# Sixteen Replacements on an Antibody Fv Against a Virulence Factor Domain

The surface covered by this binder is a mixed one. Helices supply acidic and greasy side chains, strands supply an arginine and two tryptophans, and a short loop lies beside them. The target is a virulence factor domain-containing protein from the FCB group of bacteria, and the sequence used here may be only one domain of it.

Target sequence: MIGMAEQTTYQVLYWREIPAQIRVYANSRPKSYQLPERFQLKIDRIAMEEGLANTDAYLEQWRWTDKATREGEPEKVAQQLIEELSSD

The binder is an antibody Fv, with a heavy chain (HC) and a light chain (LC). Residues are numbered sequentially along each chain, not by an antibody scheme.

Starting binder: VH: QVQLVQSGAEVRKPGASVTVSCKTSGYTFTDYYIVWVRQAPGQGLEWMGVIKPLSGLKYFAQKFKGRVTLTRDTSTSTVFMELSSLRSDDTAIYYCARGPGYYFFTPTDESLAFWGQGTLVTVSS VL: DIVMTQSPLSLPVTPGEAASISCRSSQSLLILDEYNRLDWYLQKPGQSPQLLIYLASNRDTGVPHRFSGSGSGTEFTLKISRVEAEDVGVYYCMQGRRGYTFGQGTKVEIK

This is the structural model for those sequences.
């Protein structure tokens, strides 16, 4: 079965415009991958500075992207996405 | 493996302060946040506050805001809860618990899977 | 504030019988149209609380399959299909949508 292209469905979890997590689907089961800790620290810092912690205003800004697909195995697709989202 | 070990029982007079420590082991301290919960004699569970060791972000239940201080020491993997201006109705068992961690720093998974053994704080005249 | 209400508050059972505990919240616990921020905990006599069910319906590691959780939004149920002597204790639901709030507890006893 060498040479068959595998397609991986994925979503990215954002808080505002800051990525936090990637979800990939293997056999219809989700597996999540965290972005580097600096993204978590950035979200936490903003939430503390703006007094948003433990409020509906904070929770309402979390969103999953629409499902998308990318060629590759689930784990490799997740690693690629982390690299792309981590590039600035 | 995962363990949360709390400091020993304390006795205080009204108006004093108390500090309870929660030393963690068996996991990466900064990957998970710590929640504080208390239980007065014969009563239910009451949340006090939470600290994220990685960022230092803290939240407090409204009832305890202004009286509870949460700190952490990453070199010893320990969280500290200080309750000030003690009253007799602060007599309770105080628990620390580990929430879901760094991997789920979202509203998607925040459960208290590991608990300390509890610390009895008695406030009496 | 989100108020959590359990019923019954006391539940004597005969070993081998089923038990059912209800938990209601004053506000929906559903987040991102997917996650019900509702947990169930058991506190056995003299012990710290232990997690049984997270996100309304997921059993924690090592929790026997006789425990099941269901519900969504504002109404949730914990079921024990056949109560055993080791299941004695106080059961708490807890919301995790906005801070944490525990229900009053349901004391399960063998009669």
């Amino acid at each position: 079965m060498i040479g068959m292209a595998e397609q991986t469905t994925y979503q990215v979890l954002y808080w505002r415009e800051i990525p936090a997590q990637i979800r990939v689907y293997a056999n219809s089961r989700p597996k999540s991958y965290q972005l580097p800790e600096r993204f978590q620290l950035k979200i936490d810092r903003i939430a503390m500075e703006e007094g948003l912690a433990n409020t509906d205003a904070y929770l309402e800004q979390w969103r999953w992207t629409d499902k998308a697909t990318r060629e590759g195995e689930p784990e490799k697709v997740a690693q690629q996405l982390i690299e792309e989202l981590s590039s600035d | 493996q995962v363990q949360l070990v709390q400091s020993g029982a304390e006795v205080r007079k009204p108006g004093a302060s108390v500090t309870v420590s929660c030393k963690t082991s068996g996991y990466t301290f900064t990957d998970y946040y710590i929640v504080w919960v208390r239980q007065a004699p014969g009563q239910g569970l009451e949340w006090m506050g939470v600290i994220k060791p990685l960022s230092g972000l803290k939240y407090f239940a409204q009832k305890f805001k202004g009286r509870v201080t949460l700190t952490r020491d990453t070199s010893t993997s320990t969280v500290f809860m200080e309750l000030s201006s003690l009253r007799s109705d602060d007599t309770a068992i105080y628990y620390c618990a580990r929430g879901p961690g760094y991997y789920f720093f979202t509203p998607t998974d925040e459960s208290l899977a590991f608990w300390g053994q509890g610390t009895l704080v008695t406030v009496s005249s | 504030d989100i108020v959590m209400t359990q019923s019954p508050l006391s539940l004597p059972v005969t070993p081998g019988e089923a038990a059912s505990i209800s938990c209601r919240s004053s506000q929906s616990l559903l987040i991102l149209d997917e996650y019900n921020r509702l947990d169930w905990y058991l506190q056995k006599p003299g012990q710290s609380p232990q997690l049984l069910i997270y996100l309304a319906s997921n059993r924690d590691t090592g929790v026997p399959h006789r425990f099941s959780g269901s519900g969504s939004g504002t109404e949730f149920t914990l079921k024990i299909s056949r109560v055993e002597a080791e299941d004695v204790g106080v059961y708490y639901c807890m919301q995790g949508r906005r801070g944490y709030t525990f229900g009053q507890g349901t004391k399960v006893e063998i009669k």

In the starting model, the HC faces the helical side of the site. HC Lys52 pairs with target Asp44, while HC Leu54 and HC Leu57 lie against target Leu41 and Met48. The LC covers the other side, where LC Glu34 and LC Tyr35 meet target Arg23 and two arginines, LC Arg97 and LC Arg98, meet target Asp56. The structures and the binding effects described here are plausible, but all are computed and none has been measured.

Each mutant is built on the template, meaning the best design so far, and is compared with it.

## LC Tyr35Lys

LC Tyr35, in CDR-L1, hydrogen-bonds to target Arg23. The replacement puts a lysine there. Applied to this binder, LC Tyr35Lys is predicted to be detrimental to binding the target, so the template is unchanged. The new lysine sits close to Arg23, and the modelled pose shifts. LC Glu34 loses its salt bridge with Arg23, and LC Ile31 loses its packing on target Leu59. The likely reason is repulsion between two positive charges.

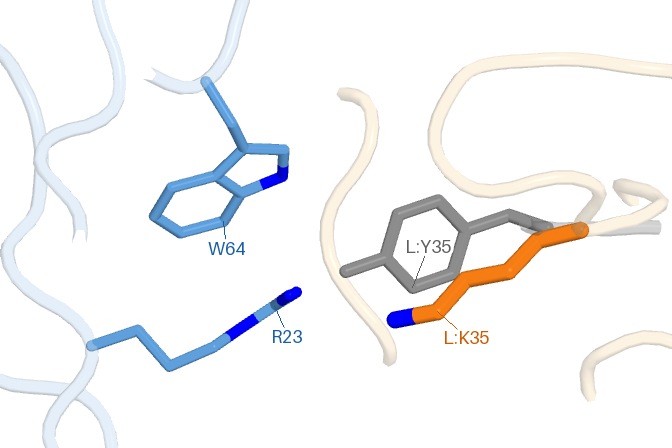
LC Tyr35Lys in close-up, with the old side chain in gray, the new one in orange, and target Arg23 and Trp64 in blue. Dashes in these pictures mark polar contacts in a single prediction; the discussion ignores those that don't recur across predictions.

## HC Phe105Val

HC Phe105, in CDR-H3, makes only glancing contact with target Tyr58 and Trp62. The replacement is a smaller, aliphatic valine. With HC Phe105Val applied, binding to the target is presumably enhanced, and this mutant becomes the template. The valine itself makes only slight contact, with target Leu13. Elsewhere, LC Arg98 now packs against target Thr55, while LC Ile31 leaves Leu59. These small changes don't clearly explain the gain; a less bulky side chain may simply fit better here.

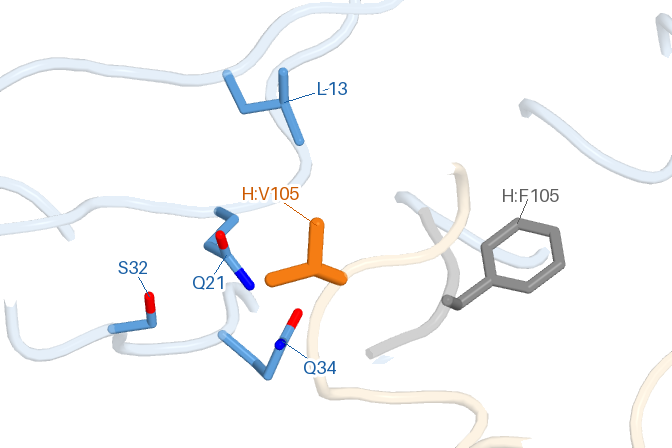
HC Phe105Val in close-up, with target Leu13, Gln21, Ser32 and Gln34.

## HC Ser55Val

HC Ser55, in CDR-H2, hydrogen-bonds to target Asp44 and packs against it. Valine is of similar size but has no polar group in its side chain. HC Ser55Val on the target: probable impairment, and the template stays as it was. The valine turns to target Leu41, and both contacts with Asp44 are gone. The loss probably reflects an acidic residue left without its hydrogen-bonding partner.

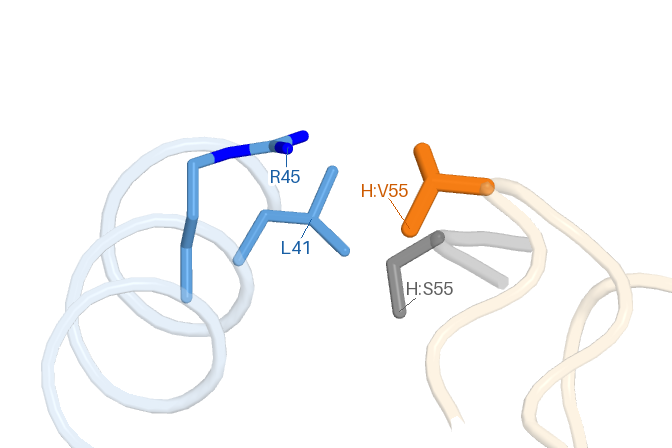
HC Ser55Val in close-up, with target Leu41 and Arg45.

## HC Leu54Asp

HC Leu54, also in CDR-H2, packs on target Glu37 and Leu41. The replacement exchanges this greasy side chain for a negatively charged one. It seems that the HC Leu54Asp mutant binds the target less strongly than the template, which is kept. In the model the aspartate has no lasting contact with the target, and the pose shifts. HC Lys52 loses its packing and salt bridge with Asp44, and HC Ser55 loses its hydrogen bond there; LC Ile31 regains Leu59. A negative charge is probably a poor match for a spot lined by a leucine and a glutamate.

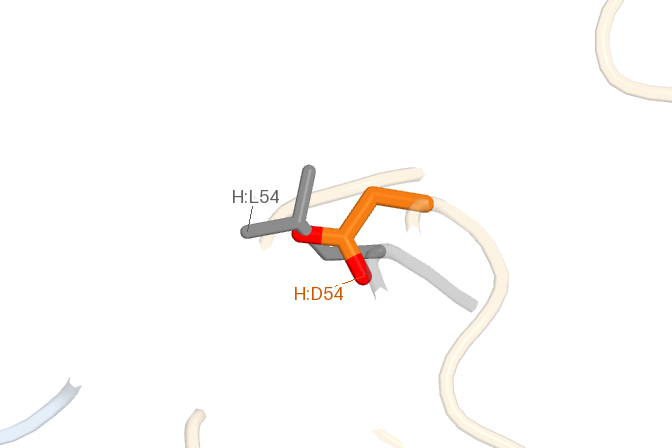
HC Leu54Asp in close-up, where no target residue is near enough to be drawn.

## HC Lys52His

HC Lys52, in CDR-H2, packs on target Asp44 and forms a salt bridge with it. Histidine is shorter and mostly uncharged at neutral pH. Assuming the binder acquires HC Lys52His, its complex with the target is expected to be less stable, and the template carries on without it. The histidine packs on target Leu41 instead, in a shifted pose. HC Tyr33 gains a hydrogen bond to Asp44, but HC Ser55 loses both its contacts there, and HC Tyr103 no longer packs on target Gln34. Losing a firm positive charge opposite Asp44 is the likely cause.

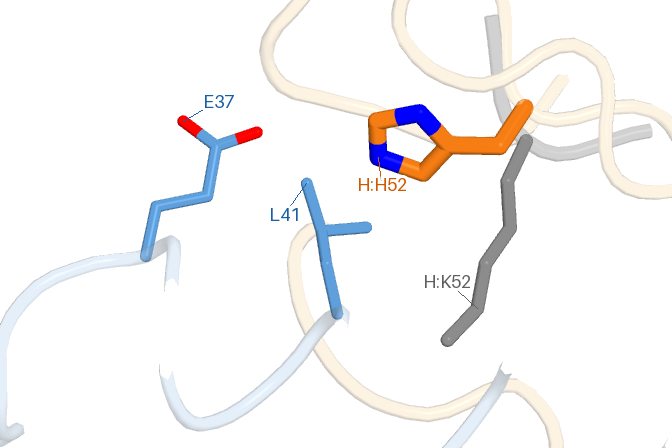
HC Lys52His in close-up, with target Glu37 and Leu41.

## HC Leu57Gln

HC Leu57, in CDR-H2, packs on target Asp44, Met48 and Ala53. Glutamine is close to it in size but polar. Applied to this binder, HC Leu57Gln is predicted to be detrimental to binding the target, and the template is retained. The glutamine keeps only Met48, and the pose shifts again. HC Tyr102 gains packing on Leu41, and the backbones of HC Tyr103 and HC Phe104 gain hydrogen bonds to Asp44. Against that, HC Lys52 and HC Leu54 lose packing, on Asp44 and Leu41 respectively, and HC Ser55 loses its hydrogen bond to Asp44. A polar side chain probably suits the surface around Met48 less well.

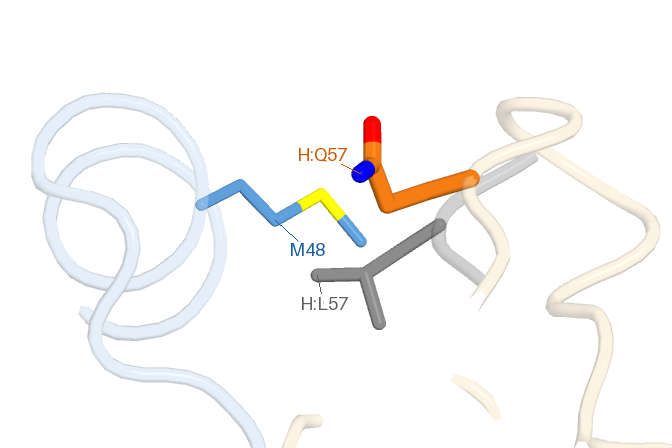
HC Leu57Gln in close-up, with target Met48.

## HC Phe104Trp

HC Phe104, in CDR-H3, has no lasting contact with the target in the template. The replacement is a larger aromatic residue. With HC Phe104Trp applied, binding to the target is presumably enhanced, and this mutant, which also carries HC Val105, is the new template. The tryptophan only grazes target Leu59. More changes around it: HC Lys52 gains a hydrogen bond to target Gln40, and HC Tyr103 packs on Gln40 and Ile43 in place of Gln34, while LC Leu32 loses target Arg63. The benefit may therefore be indirect, through neighboring residues.

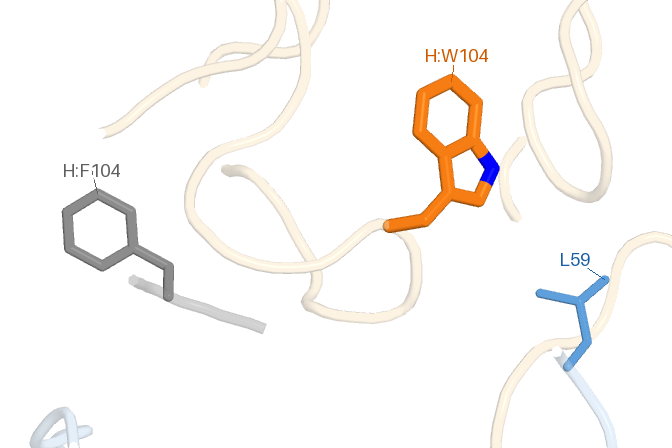
HC Phe104Trp in close-up, with target Leu59.

## LC Glu34Tyr

LC Glu34, in CDR-L1, forms a salt bridge with target Arg23. Tyrosine removes the charge and adds an aromatic ring. LC Glu34Tyr on the target: probable wash, so the template isn't changed. The tyrosine makes only slight contact with Arg23. The salt bridge apparently adds little net benefit here, or the ring makes up for its loss.

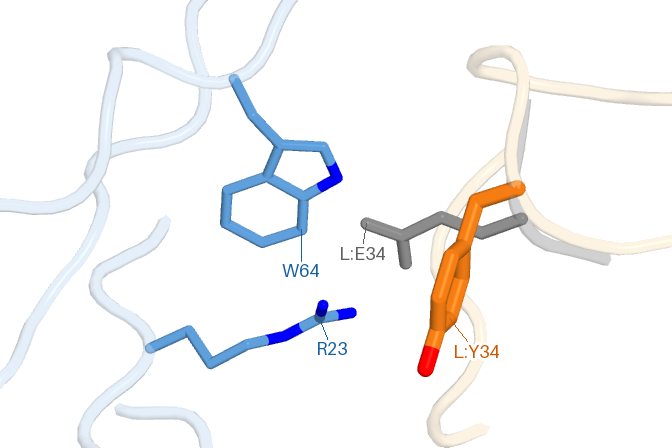
LC Glu34Tyr in close-up, with target Arg23 and Trp64.

## LC Leu32Gln

LC Leu32, in CDR-L1, packs on target Leu13, Trp62 and Trp64, a distinctly greasy patch. Glutamine brings a polar end to it. It seems that the LC Leu32Gln mutant binds the target far less strongly than the template, which stands. Only a light touch on Trp64 remains, and LC Arg98 loses its packing on Thr55. The probable reason is that a polar side chain is a poor substitute among hydrophobic ones.

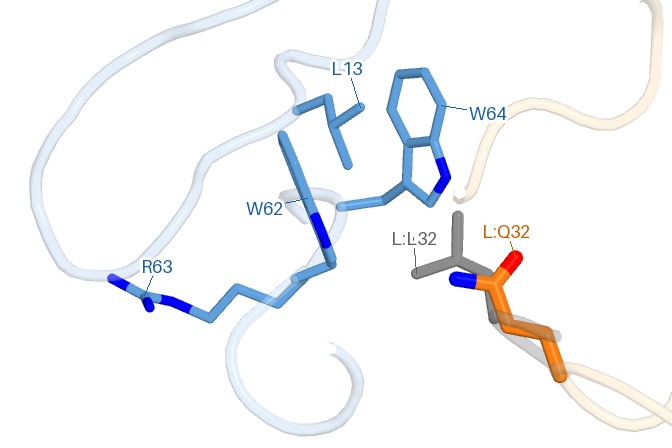
LC Leu32Gln in close-up, with target Leu13, Trp62, Arg63 and Trp64.

## HC Ser55Glu

HC Ser55 still hydrogen-bonds to target Asp44 and packs on it. This time the replacement is a longer, negatively charged glutamate. Assuming the binder acquires HC Ser55Glu, the complex with the target is predicted to be much less stable, and the template remains. The glutamate packs on Leu41 but lies near Asp44, and the pose shifts. HC Lys52 loses its hydrogen bond to Gln40 and its packing on Asp44, and HC Leu54 loses Glu37. Repulsion between the two acids is the likely problem.

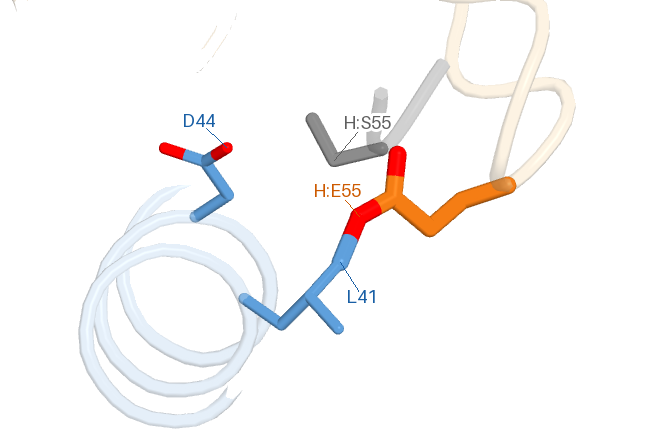
HC Ser55Glu in close-up, with target Leu41 and Asp44.

## LC Leu32Gly

Here the same LC Leu32, packed on target Leu13, Trp62 and Trp64, is cut back to glycine, which has no side chain. Applied to this binder, LC Leu32Gly is predicted to be strongly detrimental to binding the target, and it isn't carried forward. The model gives no trustworthy placement for this mutant, so its contacts can't be compared. The loss of the greasy side chain is the simplest explanation.

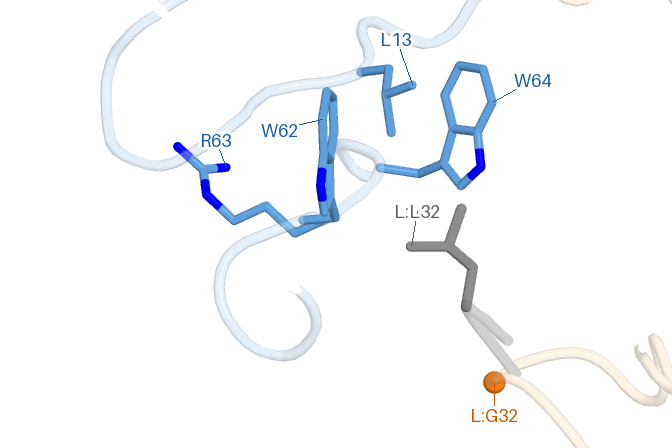
LC Leu32Gly, laid onto the earlier design's pose, with target Leu13, Trp62, Arg63 and Trp64.

## HC Tyr103Thr

HC Tyr103, in CDR-H3, packs on target Ala20, Gln21, Gln40, Ile43 and Trp62. Threonine is much smaller and has no ring. With HC Tyr103Thr applied, binding to the target is presumably reduced, and the template holds. The threonine reaches only Trp62, and HC Lys52 loses its hydrogen bond to Gln40. The small side chain probably can't cover what the tyrosine did.

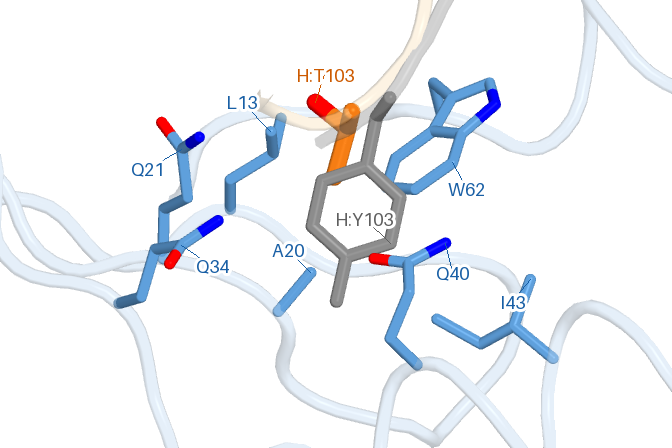
HC Tyr103Thr in close-up, with target Leu13, Ala20, Gln21, Gln34, Gln40, Ile43 and Trp62.

## HC Tyr102Gly

HC Tyr102, the neighbor in CDR-H3, packs on target Gln34 alone. Glycine removes its whole side chain. HC Tyr102Gly on the target: probable wash, with the template unchanged. What remains is a faint contact with Gln40. The tyrosine's single packing contact seems to contribute little.

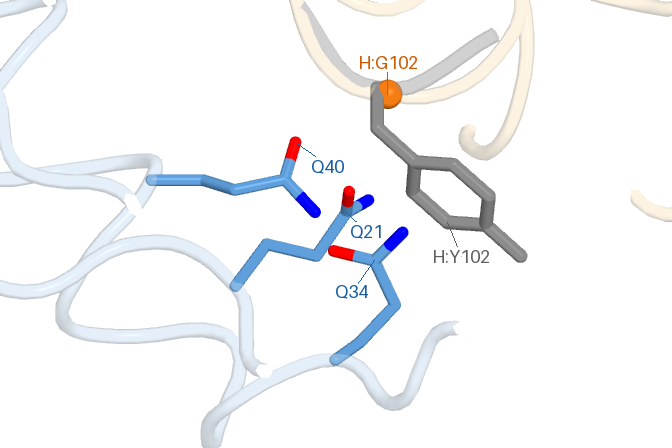
HC Tyr102Gly in close-up, with target Gln21, Gln34 and Gln40.

## HC Leu54Val

HC Leu54 now packs on target Glu37, Gln40 and Leu41. Valine is slightly smaller and still aliphatic. It seems that the HC Leu54Val mutant binds the target about as strongly as the template, which is kept. The valine packs on the same three residues, presumably because its greasy character is preserved.

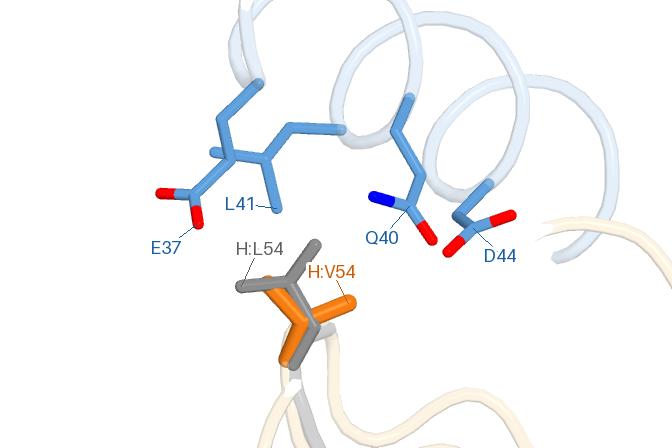
HC Leu54Val in close-up, with target Glu37, Gln40, Leu41 and Asp44.

## HC Leu57Tyr

HC Leu57 packs on target Asp44 and Met48 in the current template. Tyrosine is larger and aromatic, with a hydroxyl group. Assuming the binder acquires HC Leu57Tyr, the complex with the target is expected to be much less stable, so the template is untouched. Yet the tyrosine packs on Asp44, Ala47, Met48 and Ala53, and its side chain hydrogen-bonds to the backbone of Ala53. The added contacts don't explain the loss. One possible cost is that HC Asp31 now lies near target Glu37, another acid.

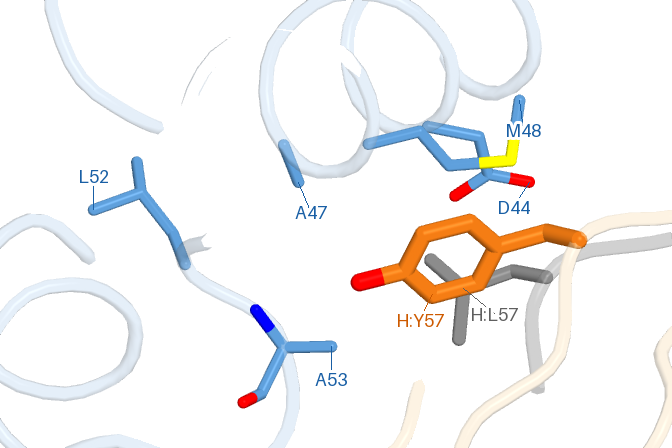
HC Leu57Tyr in close-up, with target Asp44, Ala47, Met48, Leu52 and Ala53.

## LC Arg98Gly

LC Arg98, in CDR-L3, packs on target Asn54, Thr55 and Leu59 and forms a salt bridge with Asp56. Glycine removes both reach and charge. Applied to this binder, LC Arg98Gly is predicted to be strongly detrimental to binding the target, and the template is left as it is. The glycine has only a slight contact with Asn54. HC Leu57 gains Ala53 and LC Ile31 gains Leu59, but these don't appear to compensate for the lost charge pair and packing.

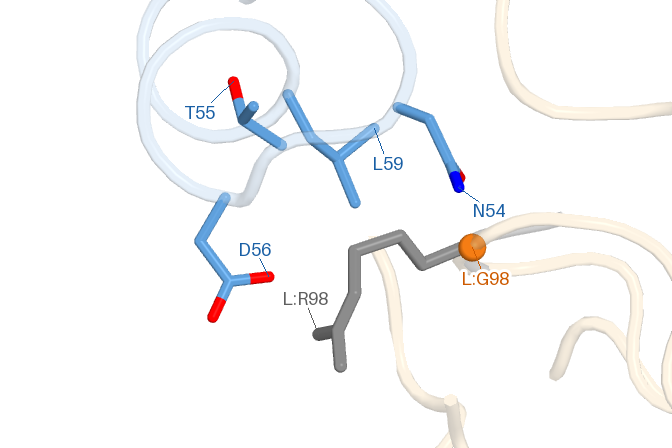
LC Arg98Gly in close-up, with target Asn54, Thr55, Asp56 and Leu59.

## The best design

The overall best is the template carrying HC Phe104Trp/Phe105Val, predicted to bind far more strongly than the starting binder.

Best binder: VH: QVQLVQSGAEVRKPGASVTVSCKTSGYTFTDYYIVWVRQAPGQGLEWMGVIKPLSGLKYFAQKFKGRVTLTRDTSTSTVFMELSSLRSDDTAIYYCARGPGYYWVTPTDESLAFWGQGTLVTVSS VL: DIVMTQSPLSLPVTPGEAASISCRSSQSLLILDEYNRLDWYLQKPGQSPQLLIYLASNRDTGVPHRFSGSGSGTEFTLKISRVEAEDVGVYYCMQGRRGYTFGQGTKVEIK

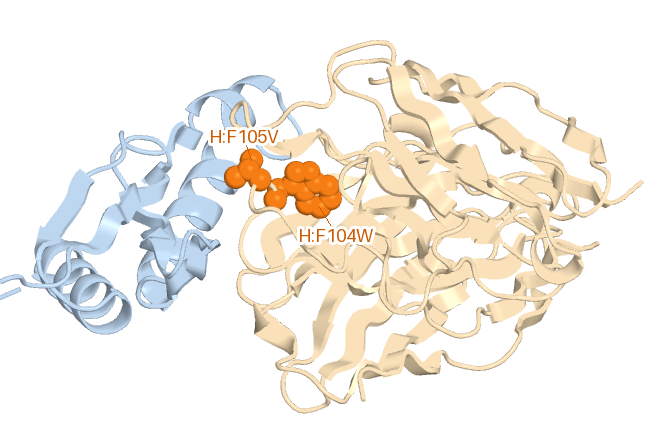
The whole complex, with the target in pale blue, the binder in pale orange, and the side chains that differ from the start as orange spheres.

## What this target wants from a binder

The predictions favor a CDR-H2 that answers target Asp44 with a positive charge at HC 52 and a small hydrogen-bonding residue at HC 55. Valine at HC 55 costs binding, and glutamate costs more. HC 54 wants an aliphatic side chain: leucine and valine serve equally, aspartate doesn't. At HC 57, leucine is favored over both glutamine and tyrosine, so extra contacts alone are no guarantee.

In CDR-H3, a broad aromatic residue is favored at HC 103, while HC 102 tolerates glycine. Tryptophan at HC 104 and valine at HC 105 each help when introduced, though their direct contacts are too slight to say why.

On the light chain, LC 32 calls for a greasy side chain against target Leu13, Trp62 and Trp64, and LC 98 for an arginine facing Asp56. LC 35 should avoid a positive charge beside Arg23, whereas LC 34 accepts either glutamate or tyrosine. LC Arg97, LC Gly99 and HC Tyr59 also touch the target in the model, but no replacement tests them, so their importance remains open.